# Mutating a minibinder against CheD

The target is the probable chemoreceptor glutamine deamidase CheD from Rhodobacterales.

Target sequence: MSQPENIIHIIQGQFHVSNRPGDVLATVLGSCVAACLYDPENKVGGMNHFLLPGSDPNAGSNVKYGAHSMEMLINTLIRKGAMRNRIEAQLFGGGNVVKGISRIGESNASFARKFVMDEGLKLTKTDLGGKTGRRVRFNCTTGFAKVQVFNVVEEQPQRPTRPAARPTKPVGEVELF

Starting binder sequence: SREEDYQRALRIIRRFARAAENGENPGFEEEEEEEEDEDDEEFFKQPEYQRIFVLDLLSALQQ

Predicted structure:
Amino acid sequence: MSQPENIIHIIQGQFHVSNRPGDVLATVLGSCVAACLYDPENKVGGMNHFLLPGSDPNAGSNVKYGAHSMEMLINTLIRKGAMRNRIEAQLFGGGNVVKGISRIGESNASFARKFVMDEGLKLTKTDLGGKTGRRVRFNCTTGFAKVQVFNVVEEQPQRPTRPAARPTKPVGEVELF
Amino acid sequence: SREEDYQRALRIIRRFARAAENGENPGFEEEEEEEEDEDDEEFFKQPEYQRIFVLDLLSALQQ
């Protein structure tokens, strides 16, 4: 019998680690990055969701903030039995999803990629940058990440099926219910 | 201009927040290659999914 899934949603600033079969971590990413880390021998995995506080990935405050986010995830994995030299990493996010609010995305992605490489973690999958959002599901005990890419419609299509217009007649009430 | 971009981003964020409260599609466009993902429909319907994205957008906007 397959294990029932237990979905745990991860928001910006959070992380979670699990070794329980069926635990699935889920998040949605625009400019933020999620790191999914997994020890394939101990079968324990985790996910974080973070954004650097500024646009310069080399600024000391950004380096410290990003490193803290990653170190908390790694240390919790190790407390649950992971070995640093076995940790595999997958990185997602860092997109410019909406004009005017995604300036940090490339910096966030660049930081995360460099951190994983500098720490000697095995980077097995990335889906970073671009102009898309990403939905991510990560199974903590198998290490499998599923990514769905999406775009944001910046201008809402103006079809007269359900207009916000005040039609002065019954149309407005129909659309408001 | 930067102010115009900021105001556009706020409108999009408000649209997403209202759609989450009303159970509506806030304006996502899926790439067709992903239509066969078996659990995607359930993710789209979860109110926490919309809230997570709104928080991601708000966090980035405040930078």

All structures and binding changes here come from a model's prediction for each variant, and none has been measured.

## 1. Q63M

Q63M leaves predicted binding essentially unchanged. Whether the binder ends in polar glutamine or hydrophobic methionine, it cannot be placed reliably on the target, so there are no contacts to compare. The starting design remains the incumbent, the best design so far and the parent of the next mutant.

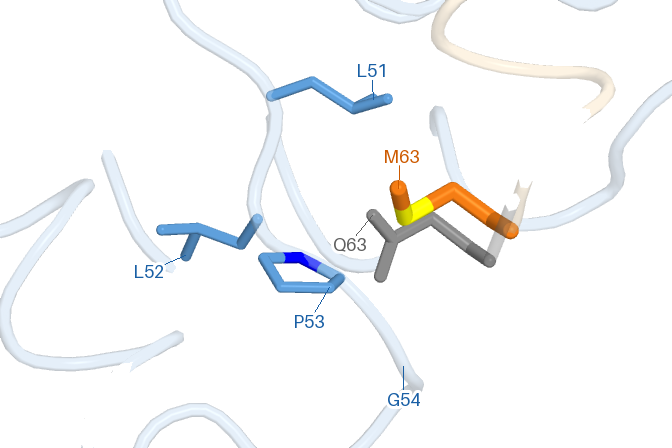
Q63M with target Leu51, Leu52, Pro53 and Gly54; close-ups show the old side chain in gray, the new one in orange and target residues in blue. Only one of the repeated predictions is pictured each time, with dashes for its possible hydrogen bonds; the text goes by what most predictions agree on, which may be fewer bonds.

## 2. E24W, F53V and Q63T

The mutant carrying E24W, F53V and Q63T is a poorer predicted binder and is dropped. It puts a bulky ring in one binder loop, removes a ring from the second helix and shortens the terminal side chain. Its placement is as uncertain as the incumbent's, so contacts cannot explain the decline.

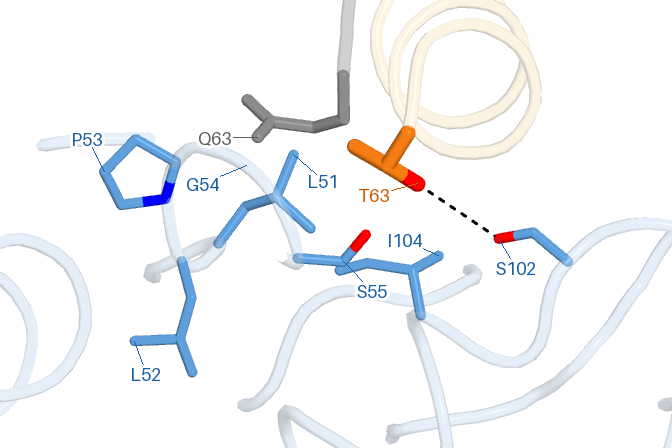
Q63T with target Leu51 to Ser55, Ser102 and Ile104.

## 3. A9E, R15G and Y49V

Together, A9E, R15G and Y49V are predicted to be harmful. Glycine and valine generally suit helices less well than the residues they replace, which could matter in the binder's first and second helices, respectively. There is still no dependable complex to inspect, and the incumbent stays.

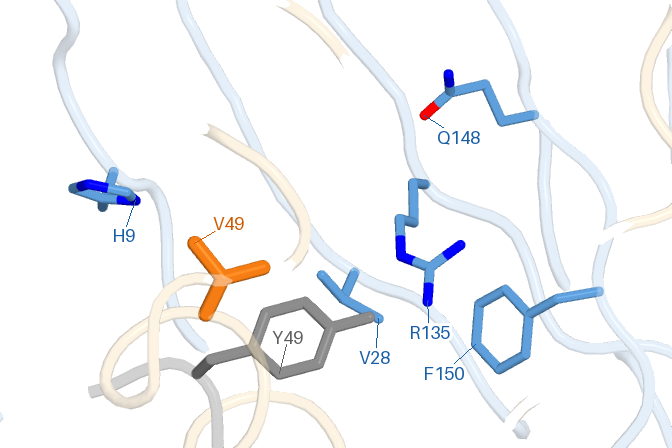
Y49V with target His9, Val28, Arg135, Gln148 and Phe150.

## 4. E29L and A60G

With E29L and A60G, predicted binding is stronger, and this mutant becomes the incumbent. A defined binding mode now emerges. Leu29, on the binder's strand, rests against target Phe150, while Gly60 in the second helix only grazes target Ser31, Leu51, Ile101, Ser102 and Ile104. Hydrophobic contact with the ring may help settle the strand, but the two mutations cannot be credited separately.

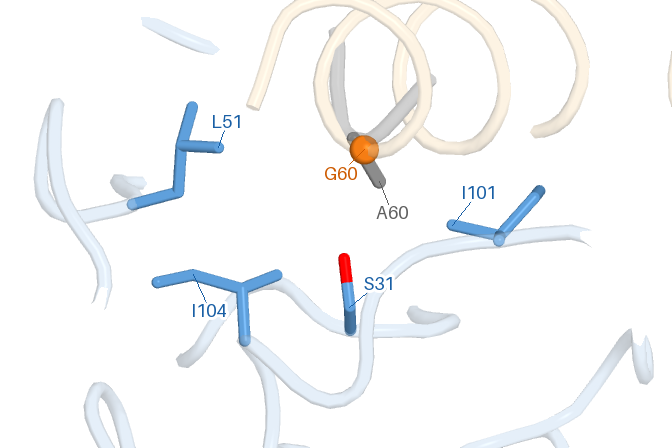
A60G with target Ser31, Leu51, Ile101 and Ile104.

## 5. L29E, E30V and E48I

The combination of L29E, E30V and E48I is predicted to be harmless but brings no gain, and is not kept. Binder Glu29 gives up leucine's contact with target Phe150 and takes over Glu30's role, hydrogen bonding backbone to backbone with target Asn151 and touching Val153. Binder Val30 merely brushes target Val149 and Phe150, and Ile48 meets target His9 as Glu48 did. The strand seems to slip by one residue, exchanging one pairing for a comparable one.

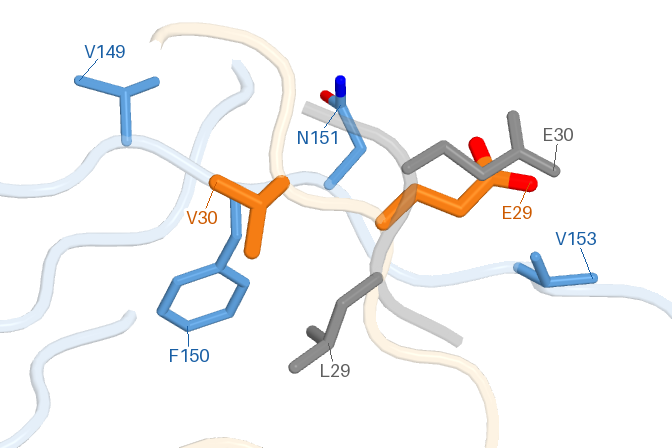
L29E and E30V with target Val149, Phe150, Asn151 and Val153.

## 6. D56N and L61D

Predicted binding is far weaker with D56N and L61D, which are discarded. In the incumbent's second helix, Asp56 hydrogen bonds to target His49 and to the backbone of the target's Gly30, Ser31 and Cys32 loop. Binder Leu61 only skims target Ile101. The mutant has no reliable placement at all. A carboxylate is well suited to a cluster of backbone NH groups, so neutral asparagine may be an inadequate substitute, although the new charge at position 61 could also contribute.

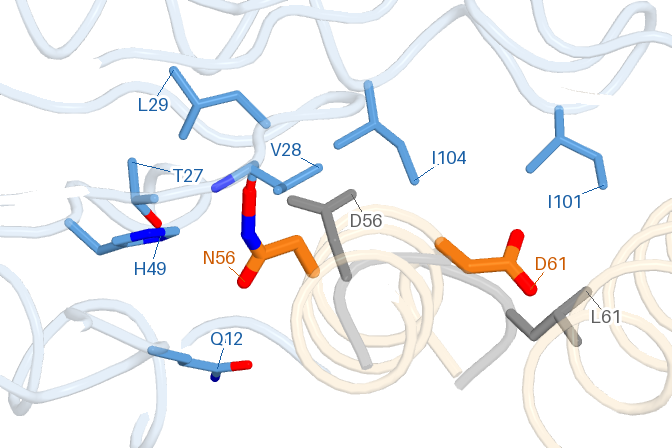
D56N and L61D with target Gln12, Thr27 to Leu29, His49, Ile101 and Ile104.

## 7. R8L, E38D and L55P

R8L, E38D and L55P have a strongly negative predicted effect, and the incumbent stands. Binder Arg8 forms a salt bridge with target Glu154, Leu55 lies against target Ile11, and Glu38 has no lasting partner. After mutation, the complex is no longer well defined. Leucine cannot make the salt bridge, and proline probably distorts the second helix near Asp56; either could be responsible.

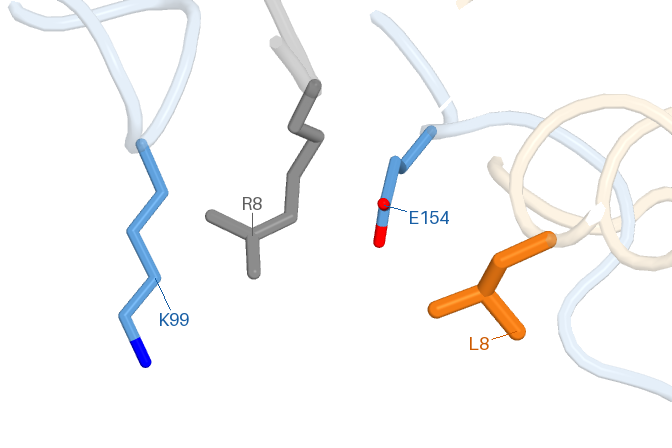
R8L with target Lys99 and Glu154, the mutant laid onto the earlier design's pose.

## 8. L29V, E38L and D40R

The L29V, E38L and D40R mutant is neither a better nor a poorer predicted binder, and is set aside. Binder Val29 trades the contact with target Phe150 for a backbone hydrogen bond to Asn151, and binder Gly27 pairs with target Val153, much as in mutant 5. In the binder's loop, position 38 still finds no steady partner, and Arg40 has less contact with target Gln148 than Asp40 had. Backbone pairing, it appears, accepts quite different side chains at position 29.

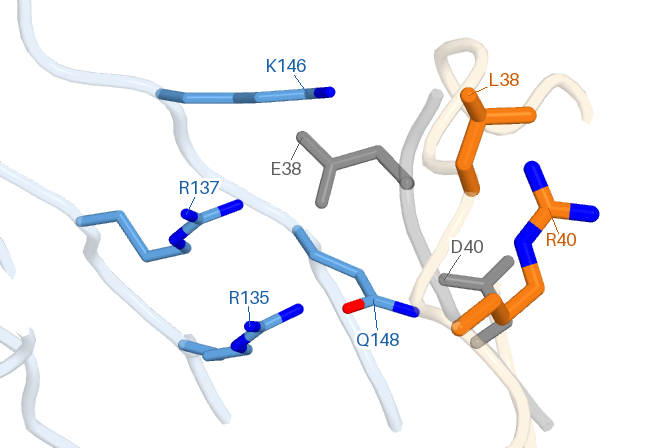
D40R and E38L with target Arg135, Arg137, Lys146 and Gln148.

## 9. A9F, I12N and F28M

A9F, I12N and F28M give a much poorer predicted binder, which is rejected. In the incumbent's first helix, Ala9 touches target Ile101, and Ile12 nestles against target Val98, Val152 and Glu154. Phe28 on the strand also meets target Val152 and pairs with the backbone of Val153. The mutant loses any well-defined position. Crowding at position 9, polarity at 12 and loss of the ring at 28 could each disrupt this largely hydrophobic cluster.

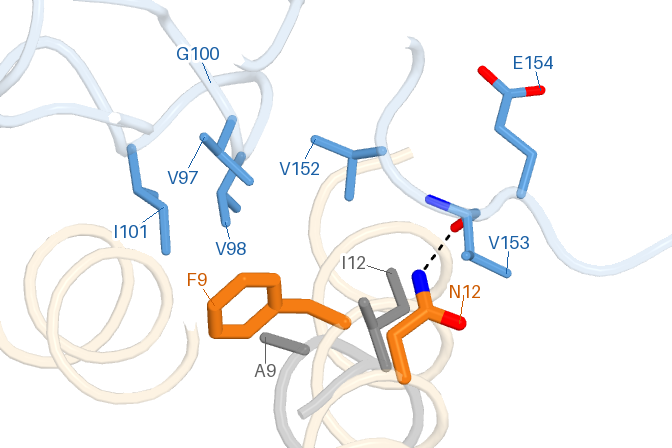
I12N and A9F with target Val97, Val98, Gly100, Ile101 and Val152 to Glu154.

## 10. L29E and F44W

L29E and F44W are predicted to be helpful, and both are carried forward. Binder Phe44 has no consistent contact, whereas the larger Trp44 reaches from its loop to target Val28, Arg135, Val136 and Arg137. Binder Glu29 again leaves target Phe150 to pair with Asn151 and touch Val153, and binder Phe28 moves from target Val152 to Arg135. Since L29E brings no net gain in mutant 5, the broad indole is the likelier cause, though it is not tested alone.

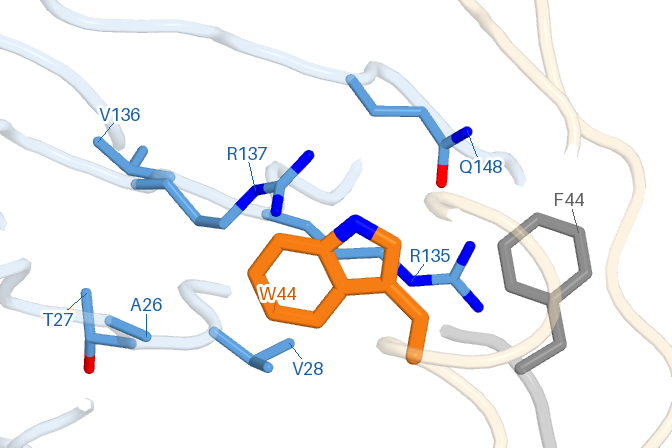
F44W with target Ala26 to Val28, Arg135 to Arg137 and Gln148, the old binder laid onto the new pose.

## 11. F28Y and E48I

The predicted effect of F28Y and E48I is positive, making this mutant the incumbent. Binder Tyr28 keeps phenylalanine's contacts with target Arg135 and Phe150 and adds a hydrogen bond to Arg135. Binder Ile48, like the glutamate before it, leans on target His9. Elsewhere, binder Asp56 gains a hydrogen bond to target Ser31, while Tyr49 loses one to target His9. The added hydroxyl is a plausible source of the gain, but isoleucine may share in it.

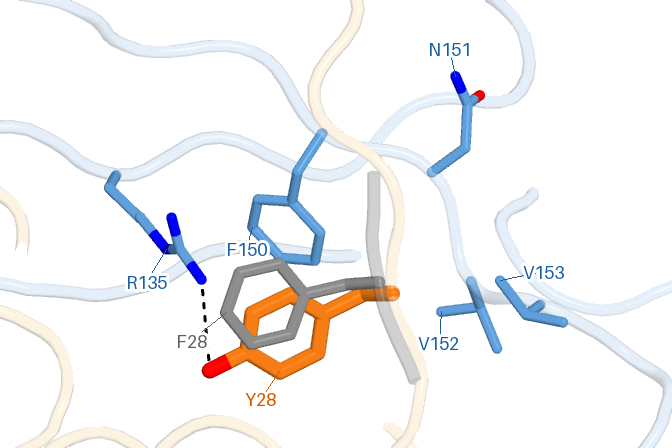
F28Y with target Arg135 and Phe150 to Val153.

## 12. I12H

On its own, I12H weakens predicted binding and is not retained. Binder Ile12 contacts both Val98 and Glu154 of the target; histidine keeps only Val98. The binder shifts, Arg15 loses its hydrogen bond to the backbone of target Val153, and Asp56 exchanges its hydrogen bond to target Ser31 for one to His49. A flat, polar ring probably fills this site less well than a branched hydrocarbon, in keeping with the result for asparagine in mutant 9.

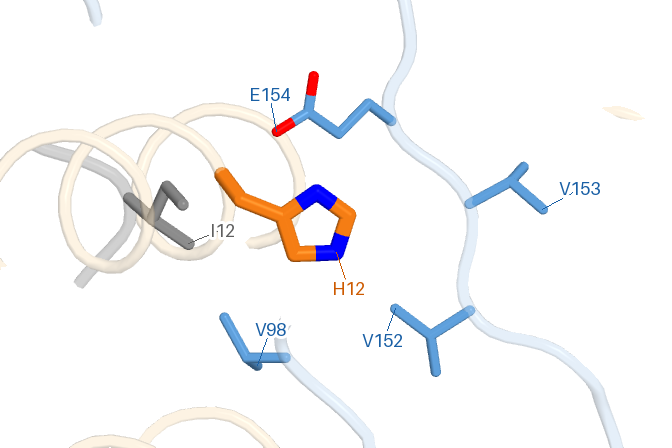
I12H with target Val98 and Val152 to Glu154.

## 13. Y49F and G60A

Y49F and G60A make no appreciable difference to predicted binding, so the incumbent is unchanged. Without the hydroxyl, the binder's ring at position 49 still sits against target His9, Ala26 and Val28. Binder Ala60 replaces glycine's backbone hydrogen bond to target Ser102 with glancing contacts to Ser31, Leu51, Ile101 and Ile104. Both mutations may be neutral, or their effects may cancel.

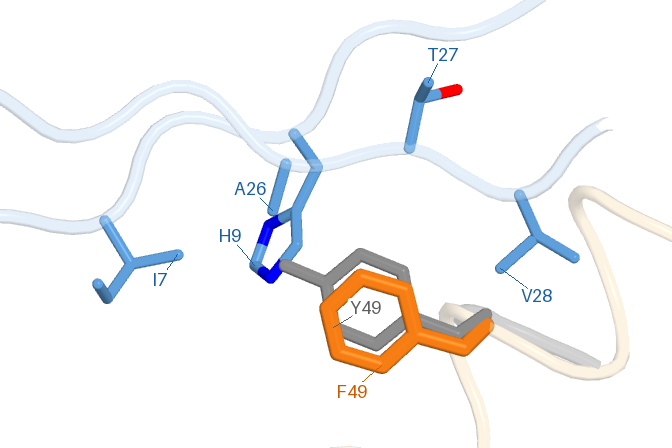
Y49F with target Ile7, His9 and Ala26 to Val28.

## 14. E36D and D56A

E36D with D56A is predicted to be very harmful and goes no further. In the incumbent, Glu36 hydrogen bonds to target Gln148, and Asp56 grips the target's loop from Gly30 to Cys32. The mutant cannot be positioned with confidence. Shortening residue 36 may cost something, but alanine removes all side-chain hydrogen bonding at 56. Read alongside mutant 6, this points to Asp56 as an anchor, though neither mutant isolates it.

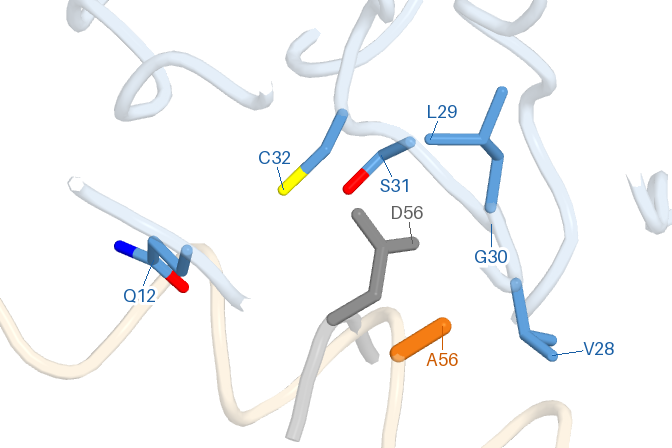
D56A with target Gln12 and Val28 to Cys32.

## 15. E30L, E31A and D40E

E30L, E31A and D40E yield a better predicted binder, which takes over as incumbent. Binder Leu30 gives up glutamate's salt bridge to target Arg135 and lightly touches Val149 and Phe150. Binder Ala31 turns a marginal contact with target Val149 into a close one, with a hydrogen bond between backbones. Binder Glu40 keeps the salt bridge to target Arg137 but not the one to Lys146. Longer strand pairing and less crowding of negative charge may outweigh the lost ion pairs.

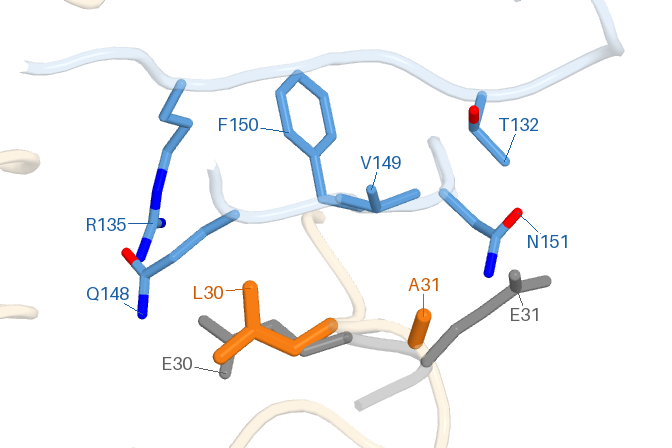
E31A and E30L with target Thr132, Arg135 and Gln148 to Asn151.

## 16. G60A

The predicted effect of G60A alone is positive, and it is kept. Binder Gly60 just reaches target Ile101, while alanine also brushes Ser31, Leu51, Ser102 and Ile104. These light contacts explain little, but alanine may stabilize the helix that carries Asp56. The effect could depend on context, since mutant 4 improves with the reverse mutation and mutant 13 gains nothing with this one. Each of those also carries another mutation.

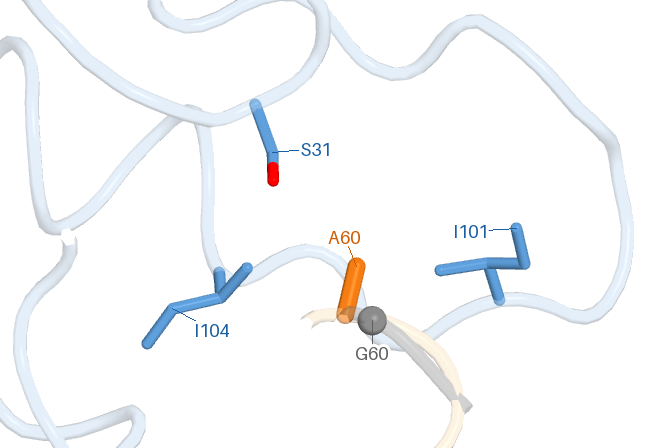
G60A with target Ser31, Ile101 and Ile104.

## 17. I12K and I48V

With I12K and I48V, predicted binding is much weaker, and the incumbent holds. Binder Lys12 forms a salt bridge with target Glu154 but abandons isoleucine's contact with Val98, while Val48 still touches target His9. The binder shifts, and its Arg15 loses hydrogen bonds to the backbone of target Val153 and Glu154. Given the result for I12H, position 12 is the main suspect: an ion pair apparently cannot replace its hydrophobic fit.

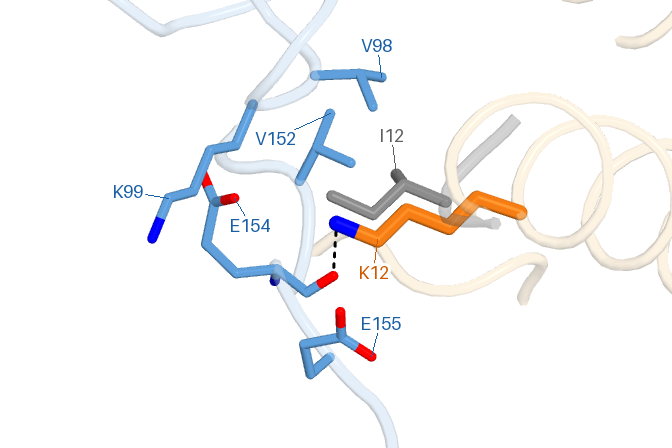
I12K with target Val98, Lys99, Val152, Glu154 and Glu155.

## 18. F16Y and E29D

The F16Y and E29D mutant is a poorer predicted binder and is dropped. Binder Tyr16 meets target Val152 as phenylalanine does. Binder Asp29 preserves the backbone pairing with target Asn151 but no longer reaches Val153, and binder Phe43 loses contact with target Val28, Arg135 and Phe150. Aspartate's low strand propensity may loosen the fit, or the hydroxyl at position 16 may be poorly accommodated.

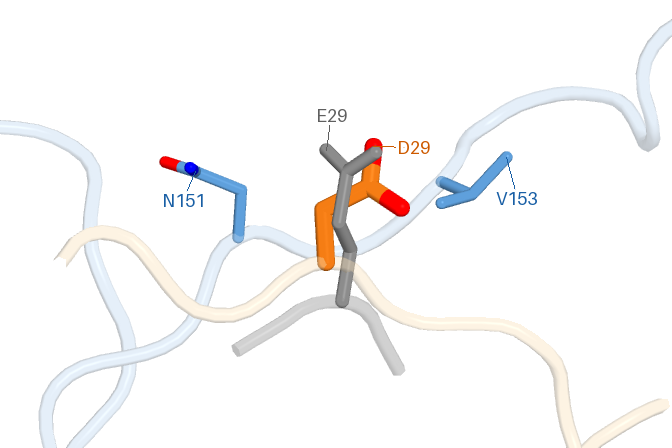
E29D with target Asn151 and Val153.

## What CheD wants from a binder

The best design overall is mutant 16, a far better predicted binder than the start, with a confidently modelled interface. It carries F28Y, E30L, E31A, D40E, F44W and E48I, while positions 29 and 60 have returned to their original residues.

Final binder sequence: SREEDYQRALRIIRRFARAAENGENPGYELAEEEEEDEDEEEFWKQPIYQRIFVLDLLSALQQ

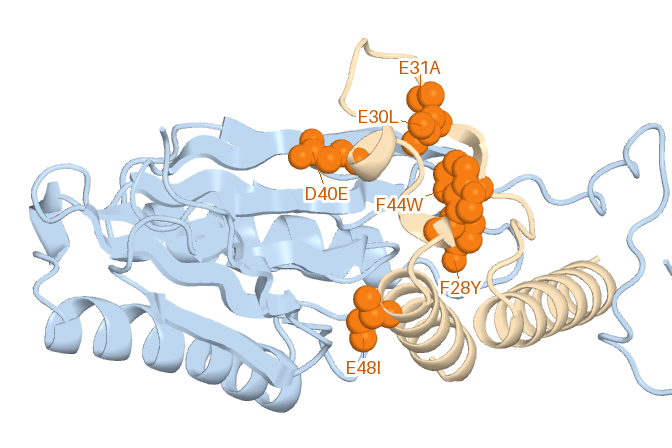
The final complex, with the target in pale blue, the binder in pale orange and side chains that differ from the start as orange spheres.

The predictions favor aspartate at binder position 56, hydrogen bonded to the target's Gly30 to Cys32 loop, within an unbroken helix with alanine at 60. They also favor backbone pairing of binder Gly27, Glu29 and Ala31 with target Val153, Asn151 and Val149, respectively. In the first helix, hydrophobic Ile12 and Phe16 cover target Val98 and Val152, while Arg15 bonds to the backbone of target Val153 and Glu154.

Aromatic side chains at binder positions 28, 43, 49 and 53 cover the target surface around Val28, Arg135 and Phe150, with Tyr49 also hydrogen bonding to target His9. Binder Ile48 and Ile52 add hydrophobic contact at target His9 and Ile11, and an acid at binder position 40 complements target Arg137. Binder Trp44 arrives with a predicted gain but has no steady contact in the final model, so its role is less certain.

The predictions disfavor polar or charged residues at binder position 12, replacement of Asp56 and proline at 55, although only I12H is tested in isolation. On this target, they favor preserving backbone hydrogen bonds and hydrophobic fit over adding salt bridges.